# Nanobody Variants Against Actin-Binding Rho-Activating Protein

The target was actin-binding Rho-activating protein.

Target sequence: MDDAHSHVSREVLELCLVIRQIGKSQEDGRAAVEFGRLFEHYVTISNKVVGVLLRARRQGLVHFEGEMLWQGRDDHVLIMLL

Starting nanobody, numbered sequentially along the chain: QVQLVETGGGLVQPGGSLRLSCTASGFSLDSPGNFWVRQAPGKGLEWLSGIFSEDGTISYARSVKGRFTISRDNAKNTLYLQMNSLQPDDTAVYFCVKLIIDRSTPSPSVYWGQGTQVTVSS

Here is the predicted structure of the unmutated complex.
């Protein structure tokens, strides 16, 4: 989470920290993780994690393709921490 | 029973320096997932810096890069934030944050200290 000019909720911040921790570093220093792998770490709050991801994208903290993320169908969608 | 306690906050003049400490109990800080976060009055949370991996990979927010230095003393189980060239807009409550991810638990565990106030004012 290298771009800190946005001020965020605790929930969004915590998600970004998880992505940084479990993701794979890219050559430019950004972290990326597949949605399915991120989803596995949110077993008890899984439907909430998609909502937090959408909010994080709106705030410019993550990038991923698609209007929505569905478990199974979108497991391979890459979540990039900007 | 995990606990994080921040110390070292206070009042400092613009241009000054301050070192924050965060002492952990109930777990070791020598694992990855150690962060500093702040909240200015009336604003949301801002991530500042973290230690993300076993190899000591460190990252800084653009707003503090070059002025703040994160470090860790494993013998004292303490995380530090050295803050230099402080300005009034650095005024905030500063939090130590620990992330523990274990696939055997239902979700990631995130622990927050109670925070320490830093005030930069003439």
């Amino acid at each position: 989470m290298d771009d800190a000019h946005s001020h965020v909720s605790r929930e969004v911040l915590e998600l970004c920290l998880v992505i940084r921790q479990i993701g794979k570093s890219q050559e430019d220093g950004r972290a990326a993780v597949e949605f399915g792998r991120l989803f596995e770490h949110y077993v008890t709050i899984s439907n909430k994690v998609v909502g937090v991801l959408l909010r994080a994208r709106r705030q410019g903290l993550v990038h991923f393709e698609g209007e929505m993320l569905w478990q199974g169908r979108d497991d391979h969608v890459l979540i990039m921490l900007l | 029973q995990v606990q994080l306690v921040e110390t070292g906050g206070g009042l400092v003049q613009p241009g000054g320096s301050l070192r924050l400490s965060c002492t952990a109990s109930g777990f070791s800080l020598d694992s990855p997932g150690n962060f500093w976060v702040r909240q200015a009055p009336g604003k949301g949370l801002e991530w500042l810096s973290g230690i993300f991996s076993e190899d000591g990979t460190i990252s800084y927010a653009r707003s503090v890069k070059g002025r703040f230095t994160i470090s860790r003393d494993n013998a004292k189980n303490t995380l530090y934030l050295q803050m230099n060239s402080l300005q009034p807009d650095d005024t905030a409550v500063y939090f130590c944050v620990k992330l523990i991810i274990d696939r055997s638990t239902p979700s990631p565990s995130v622990y927050w200290g109670q925070g320490t106030q830093v005030t930069v004012s003439s």

All structures and binding outcomes described here were computed predictions, and none was measured experimentally.

## 1. Candidate F52T

The bottom line on F52T was improved predicted binding. In the binder's CDR2, Phe52 had rested against target Arg20 and made a backbone hydrogen bond to Gln21. Thr52 packed against both, suggesting that a small polar side chain suited this polar stretch of helix better than a phenyl ring. This candidate became the parent sequence.

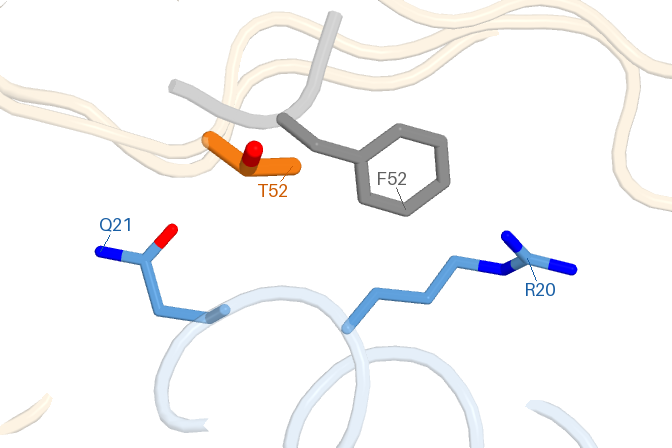
F52T beside target Arg20 and Gln21, with the old side chain gray, the new one orange and target residues blue. Only one of the repeated predictions is pictured each time, with dashes for its possible hydrogen bonds; the description keeps to bonds found in a majority of the models.

## 2. Candidate T52E/P108Y

Against the target, T52E/P108Y was predicted to perform worse than the parent sequence. Glu52 formed a salt bridge with target Arg20, and Tyr108 in CDR3 kept proline's contacts with target Val18, His41 and Tyr42. However, binder Trp47 and Val97 lost target Leu17, and binder Pro106 lost its backbone hydrogen bond with target Val43. These losses may have outweighed the charge pairing.

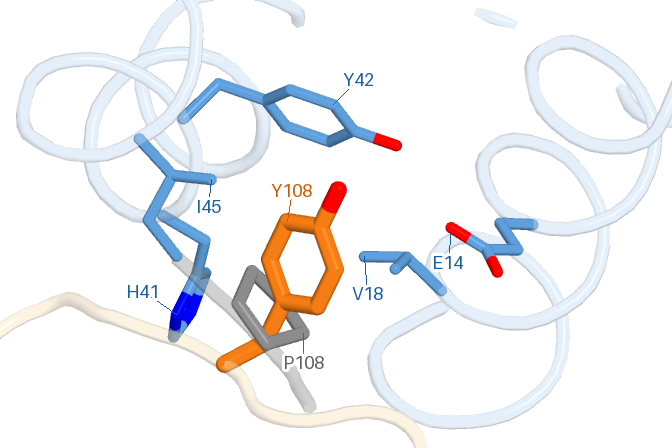
P108Y with target Val18, His41 and Tyr42.

## 3. Candidate F35W/L99G

For F35W/L99G, predicted binding was far lower. Phe35 in CDR1 had contacted target Leu17, and Leu99 in CDR3 had met target Val18 and Gln21. The variant could not be placed reliably, so crowding by tryptophan and lost packing at glycine remained only possible explanations.

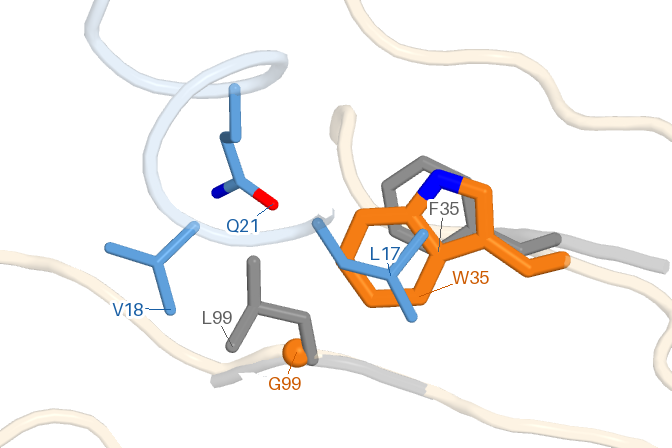
F35W and L99G with target Leu17, Val18 and Gln21.

## 4. Candidate F35M/P108Y

With F35M/P108Y, modelled binding went down. Met35 still reached target Leu17, but Tyr108 lacked proline's contact with target His41. Binder Pro106 lost target Val43 and Thr44, and binder Val97 lost Leu17, although binder Lys43 gained target His7. Both P108Y candidates lost the Val43 backbone bond, hinting that tyrosine disturbed CDR3.

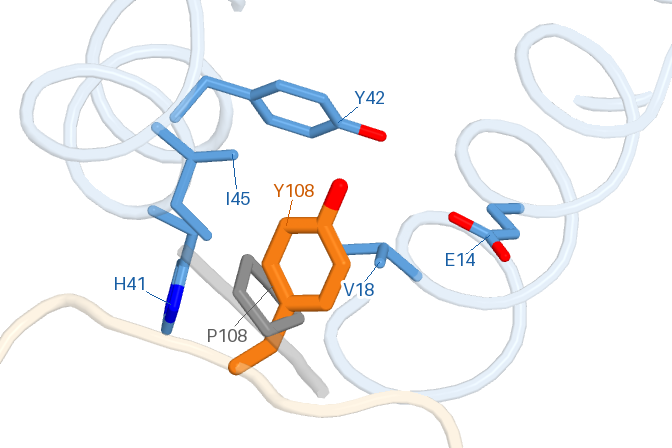
P108Y near target Val18, His41 and Tyr42.

## 5. Candidate P32L/I101H/V110N

Swapping in P32L/I101H/V110N left a weaker predicted binder. Pro32 in CDR1 had touched target Gln21, while Ile101 and Val110 in CDR3 had lain against target His41 and Glu14, respectively. No dependable bound structure emerged to show which mutation mattered.

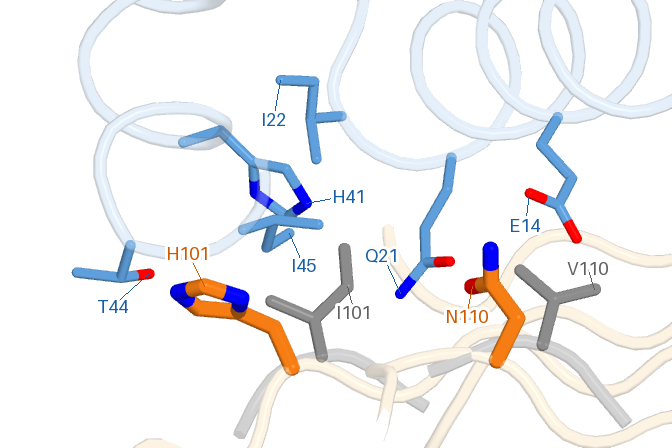
I101H and V110N with target Glu14, Gln21 and His41.

## 6. Candidate L99N

The L99N form was predicted to grip the target about as tightly as the parent sequence. Asn99 gave up leucine's contact with target Val18 but hydrogen-bonded to Gln21, so amide pairing may have offset the lost hydrophobic packing. The parent sequence kept Leu99.

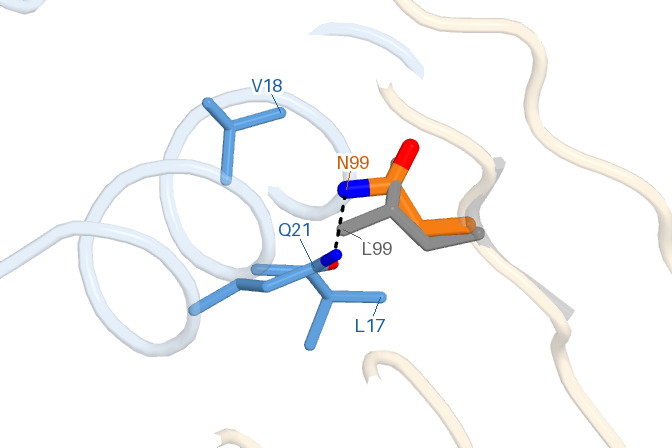
L99N with target Leu17, Val18 and Gln21.

## 7. Candidate S53G/P106G

The result for S53G/P106G was improved predicted binding. Ser53 in CDR2 had only grazed target Gln21, whereas Gly53 made a backbone hydrogen bond to it. In CDR3, Gly106 exchanged proline's contacts with target Val43 and Thr44 for a backbone hydrogen bond to His41. Glycine's flexibility plausibly let both loops settle, though neither mutation was tested alone. Both were carried forward.

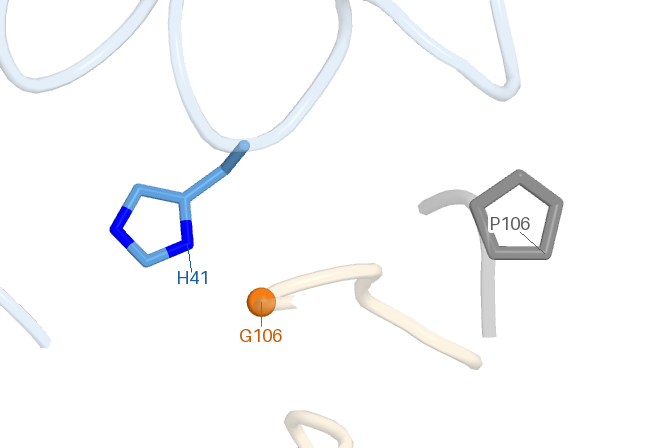
P106G near target His41, with the old binder laid onto the new pose.

## 8. Candidate V110K

Against the target, V110K performed worse than the parent sequence in the prediction. Like valine, Lys110 lay against target Glu14, but it formed no salt bridge despite its opposite charge. The contacts did not explain the decline.

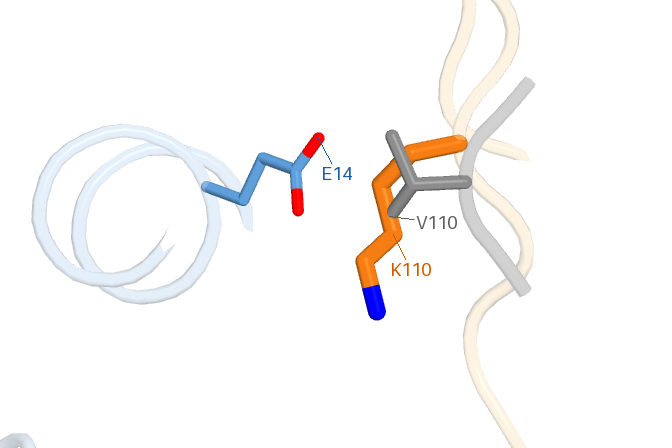
V110K beside target Glu14.

## 9. Candidate G33M/G106S/S107F

For G33M/G106S/S107F, computed binding was much lower. Met33 in CDR1 packed against target Gln21, which glycine had only brushed. Ser106 lost the backbone hydrogen bond to target His41, and Phe107 kept contact with target Ile45 but lost serine's hydrogen bond to Thr44. Added hydrophobic bulk apparently did not replace these polar links.

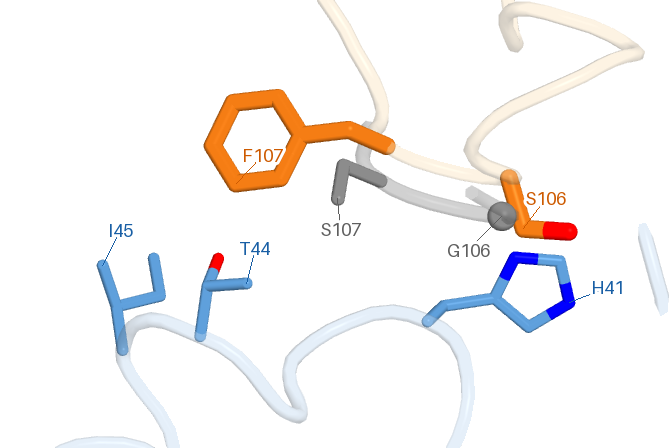
G106S and S107F with target His41, Thr44 and Ile45.

## 10. Candidate G33Q/T52D

With G33Q/T52D, predicted binding fell sharply. Binder Gly33 and Thr52 had both bordered target Gln21, with Thr52 also meeting Arg20. The variant's placement was too uncertain to assign contacts. Together with the previous candidate, it hinted at limited room at binder position 33.

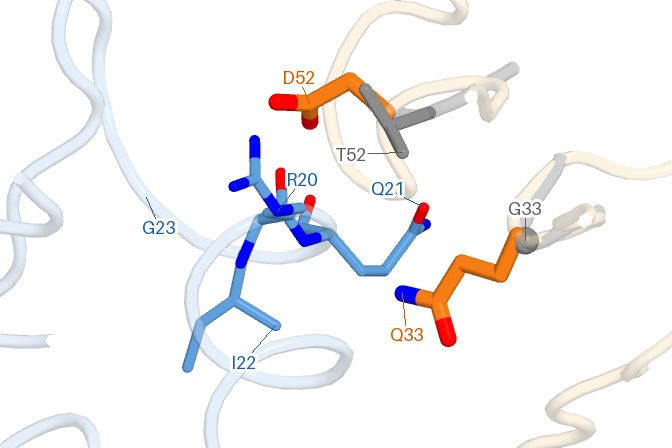
G33Q and T52D near target Arg20 and Gln21, with the variant laid onto the earlier design's pose.

## 11. Candidate G53T/S107L/V110L

Swapping in G53T/S107L/V110L left a much weaker predicted binder. Thr53 lost steady contact with the target, although binder Thr52 gained a backbone hydrogen bond to target Gln21. Leu107 touched target Thr44 and Ile45 without serine's hydrogen bond, and Leu110 reached target Leu17 as well as Glu14. Losing glycine's flexibility or serine's hydroxyl may have cost more than the extra packing returned.

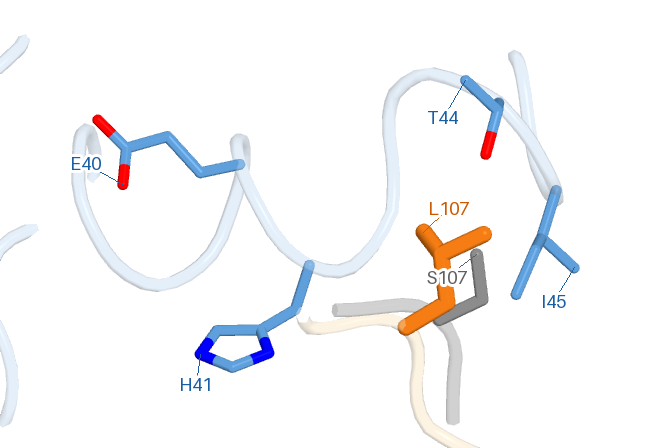
S107L with target His41, Thr44 and Ile45.

## 12. Candidate T52M

The T52M form was expected to grip the target about as tightly as the parent sequence. Met52 kept contact with target Arg20 but not Gln21, suggesting that threonine's hydroxyl was dispensable. The mutation was not retained.

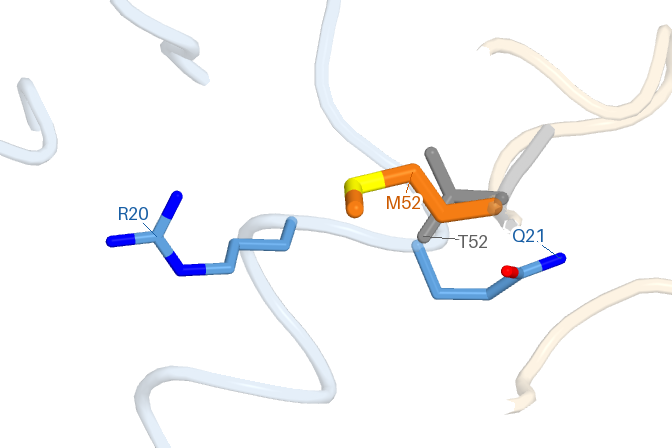
T52M beside target Arg20 and Gln21.

## 13. Candidate L99H

The bottom line on L99H was poorer predicted binding. His99 preserved leucine's contacts with target Val18 and Gln21, but binder Gly106 lost its backbone hydrogen bond to target His41. The rigid, polar ring may have shifted the rest of CDR3.

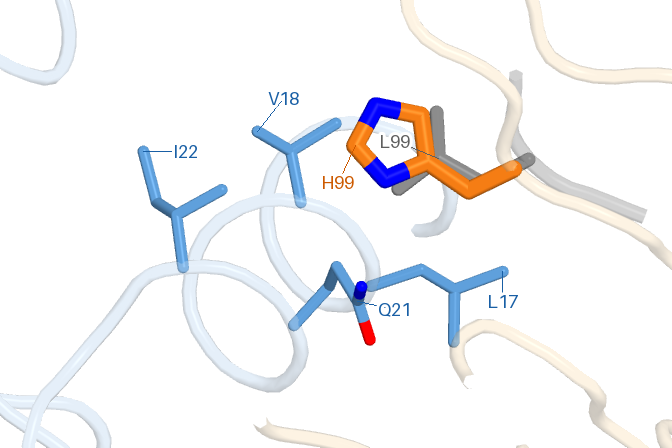
L99H with target Leu17, Val18, Gln21 and Ile22.

## 14. Candidate S107K/P108L/V110R

Against the target, S107K/P108L/V110R was predicted to outperform the parent sequence. Arg110 added a salt bridge with target Glu14 and packing against Ile45. Leu108 kept target Val18, trading His41 and Tyr42 for Ile45 and a backbone hydrogen bond to Thr44. Binder Lys107 only skimmed Thr44, to which serine had hydrogen-bonded.

Elsewhere, binder Gly53 gained a backbone-to-backbone bond with target Gln21, and binder Leu99 exchanged Gln21 for target Leu17. Charge pairing and aliphatic packing probably helped, but their contributions were not separated. All three mutations entered the parent sequence.

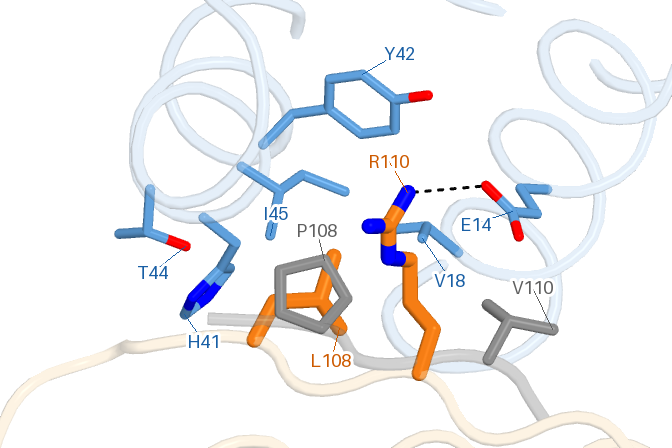
P108L and V110R with target Glu14, Val18, Thr44 and Ile45.

## 15. Candidate T52H

For T52H, predicted binding held about steady. His52 kept contact with target Arg20 and Gln21 and hydrogen-bonded to the Arg20 backbone, while binder Gly53 lost its backbone-to-backbone bond with Gln21. The gain and loss may have cancelled, and Thr52 stayed.

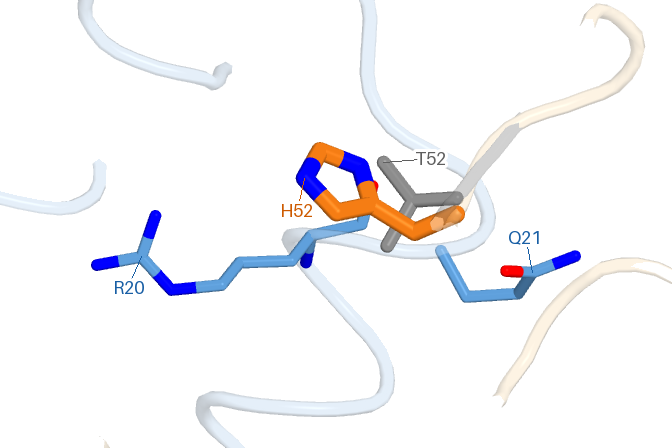
T52H beside target Arg20 and Gln21.

## 16. Candidate L108Y

With L108Y, modelled binding went down. Tyr108 left target Val18, Thr44 and Ile45 for Gln21, Ile22 and His41, with hydrogen bonds to Gln21 and the His41 backbone. Binder Leu99 and Lys107 gained target Gln21 and Val43, respectively. Despite these new contacts, leucine's hydrophobic fit against Val18 and Ile45 appeared more valuable.

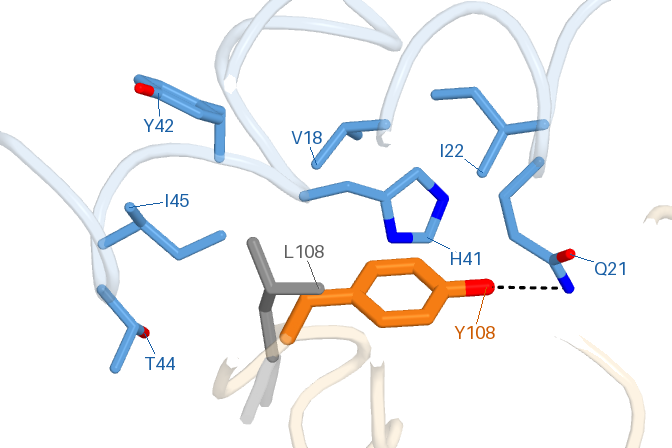
L108Y with target Val18, Gln21, Ile22, His41 and Ile45.

## 17. Candidate L99I/L108D

Swapping in L99I/L108D left a far weaker predicted binder. Ile99 preserved contact with target Leu17 and Val18, but Asp108 scarcely reached target Val18, His41 and Tyr42. Binder Arg110 lost target Ile45, and binder Gly53 lost its backbone-to-backbone bond with target Gln21. A carboxylate facing a hydrophobic patch was the likelier cause, though it was not tested alone.

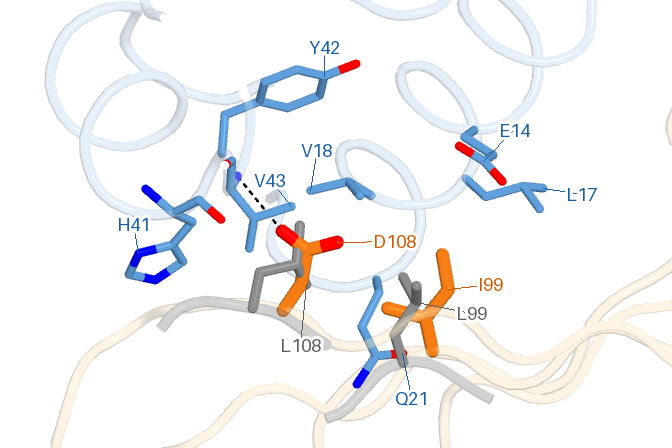
L99I and L108D with target Leu17, Val18, His41 and Tyr42.

## 18. Candidate L99G/G106N

The L99G/G106N form was predicted to grip the target much less tightly. Gly99 replaced packing against target Leu17 and Val18 with a backbone hydrogen bond to Gln21, and Asn106 bonded to target Glu40 instead of His41. Binder Gly33 and Gly53 lost their bonds to Gln21, suggesting a disturbance that spread beyond CDR3.

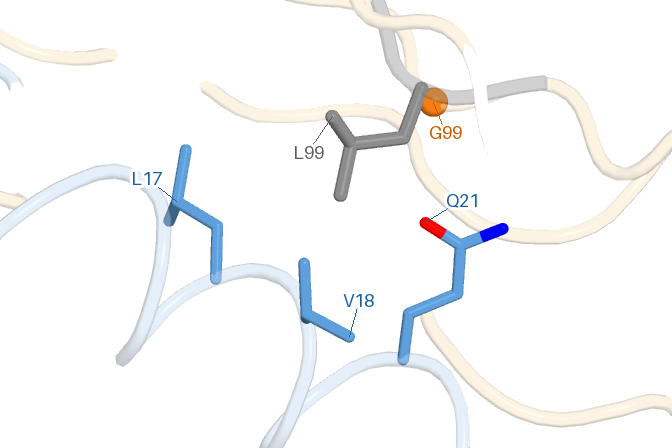
L99G with target Leu17, Val18 and Gln21.

## What the predictions favored

Candidate 14 was the best overall, carrying F52T/S53G/P106G/S107K/P108L/V110R. Its predicted binding was far better than that of the starting nanobody, and its interface was modelled with confidence.

Final sequence: QVQLVETGGGLVQPGGSLRLSCTASGFSLDSPGNFWVRQAPGKGLEWLSGITGEDGTISYARSVKGRFTISRDNAKNTLYLQMNSLQPDDTAVYFCVKLIIDRSTGKLSRYWGQGTQVTVSS

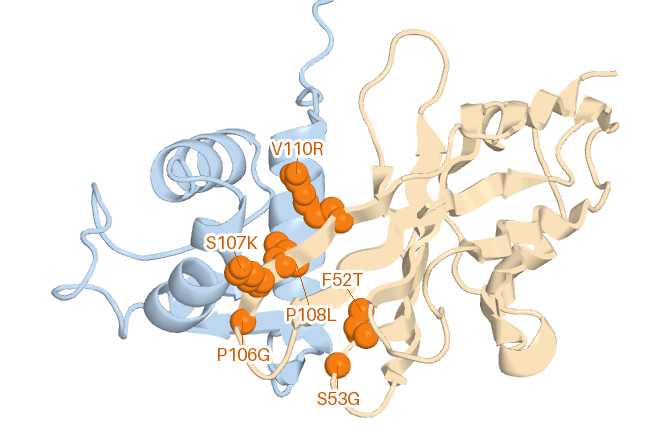
The final complex, with the target pale blue, the binder pale orange and side chains that differ from the start as orange spheres.

The favored design covered target Leu13 and Leu17 with a hydrophobic face of binder Phe35, Val37, Leu45, Trp47, Val97, Leu99 and Trp112, although most of these were never varied. In CDR3, the predictions favored Leu108 against target Val18 and Ile45, together with Arg110 paired to target Glu14. They also favored glycines at binder positions 33, 53 and 106, with backbone hydrogen bonds to target Gln21 or His41, though that evidence came from combined mutations. Binder position 52 accepted threonine, methionine or histidine about equally, and position 99 tolerated asparagine in an earlier parent sequence.

The predictions disfavored binder Phe52, His99, Tyr108 and Lys110 individually, as well as combinations containing Gly99 or Asp108. An added salt bridge or hydrogen bond did not ensure better predicted binding when existing packing or backbone bonds were lost along with it.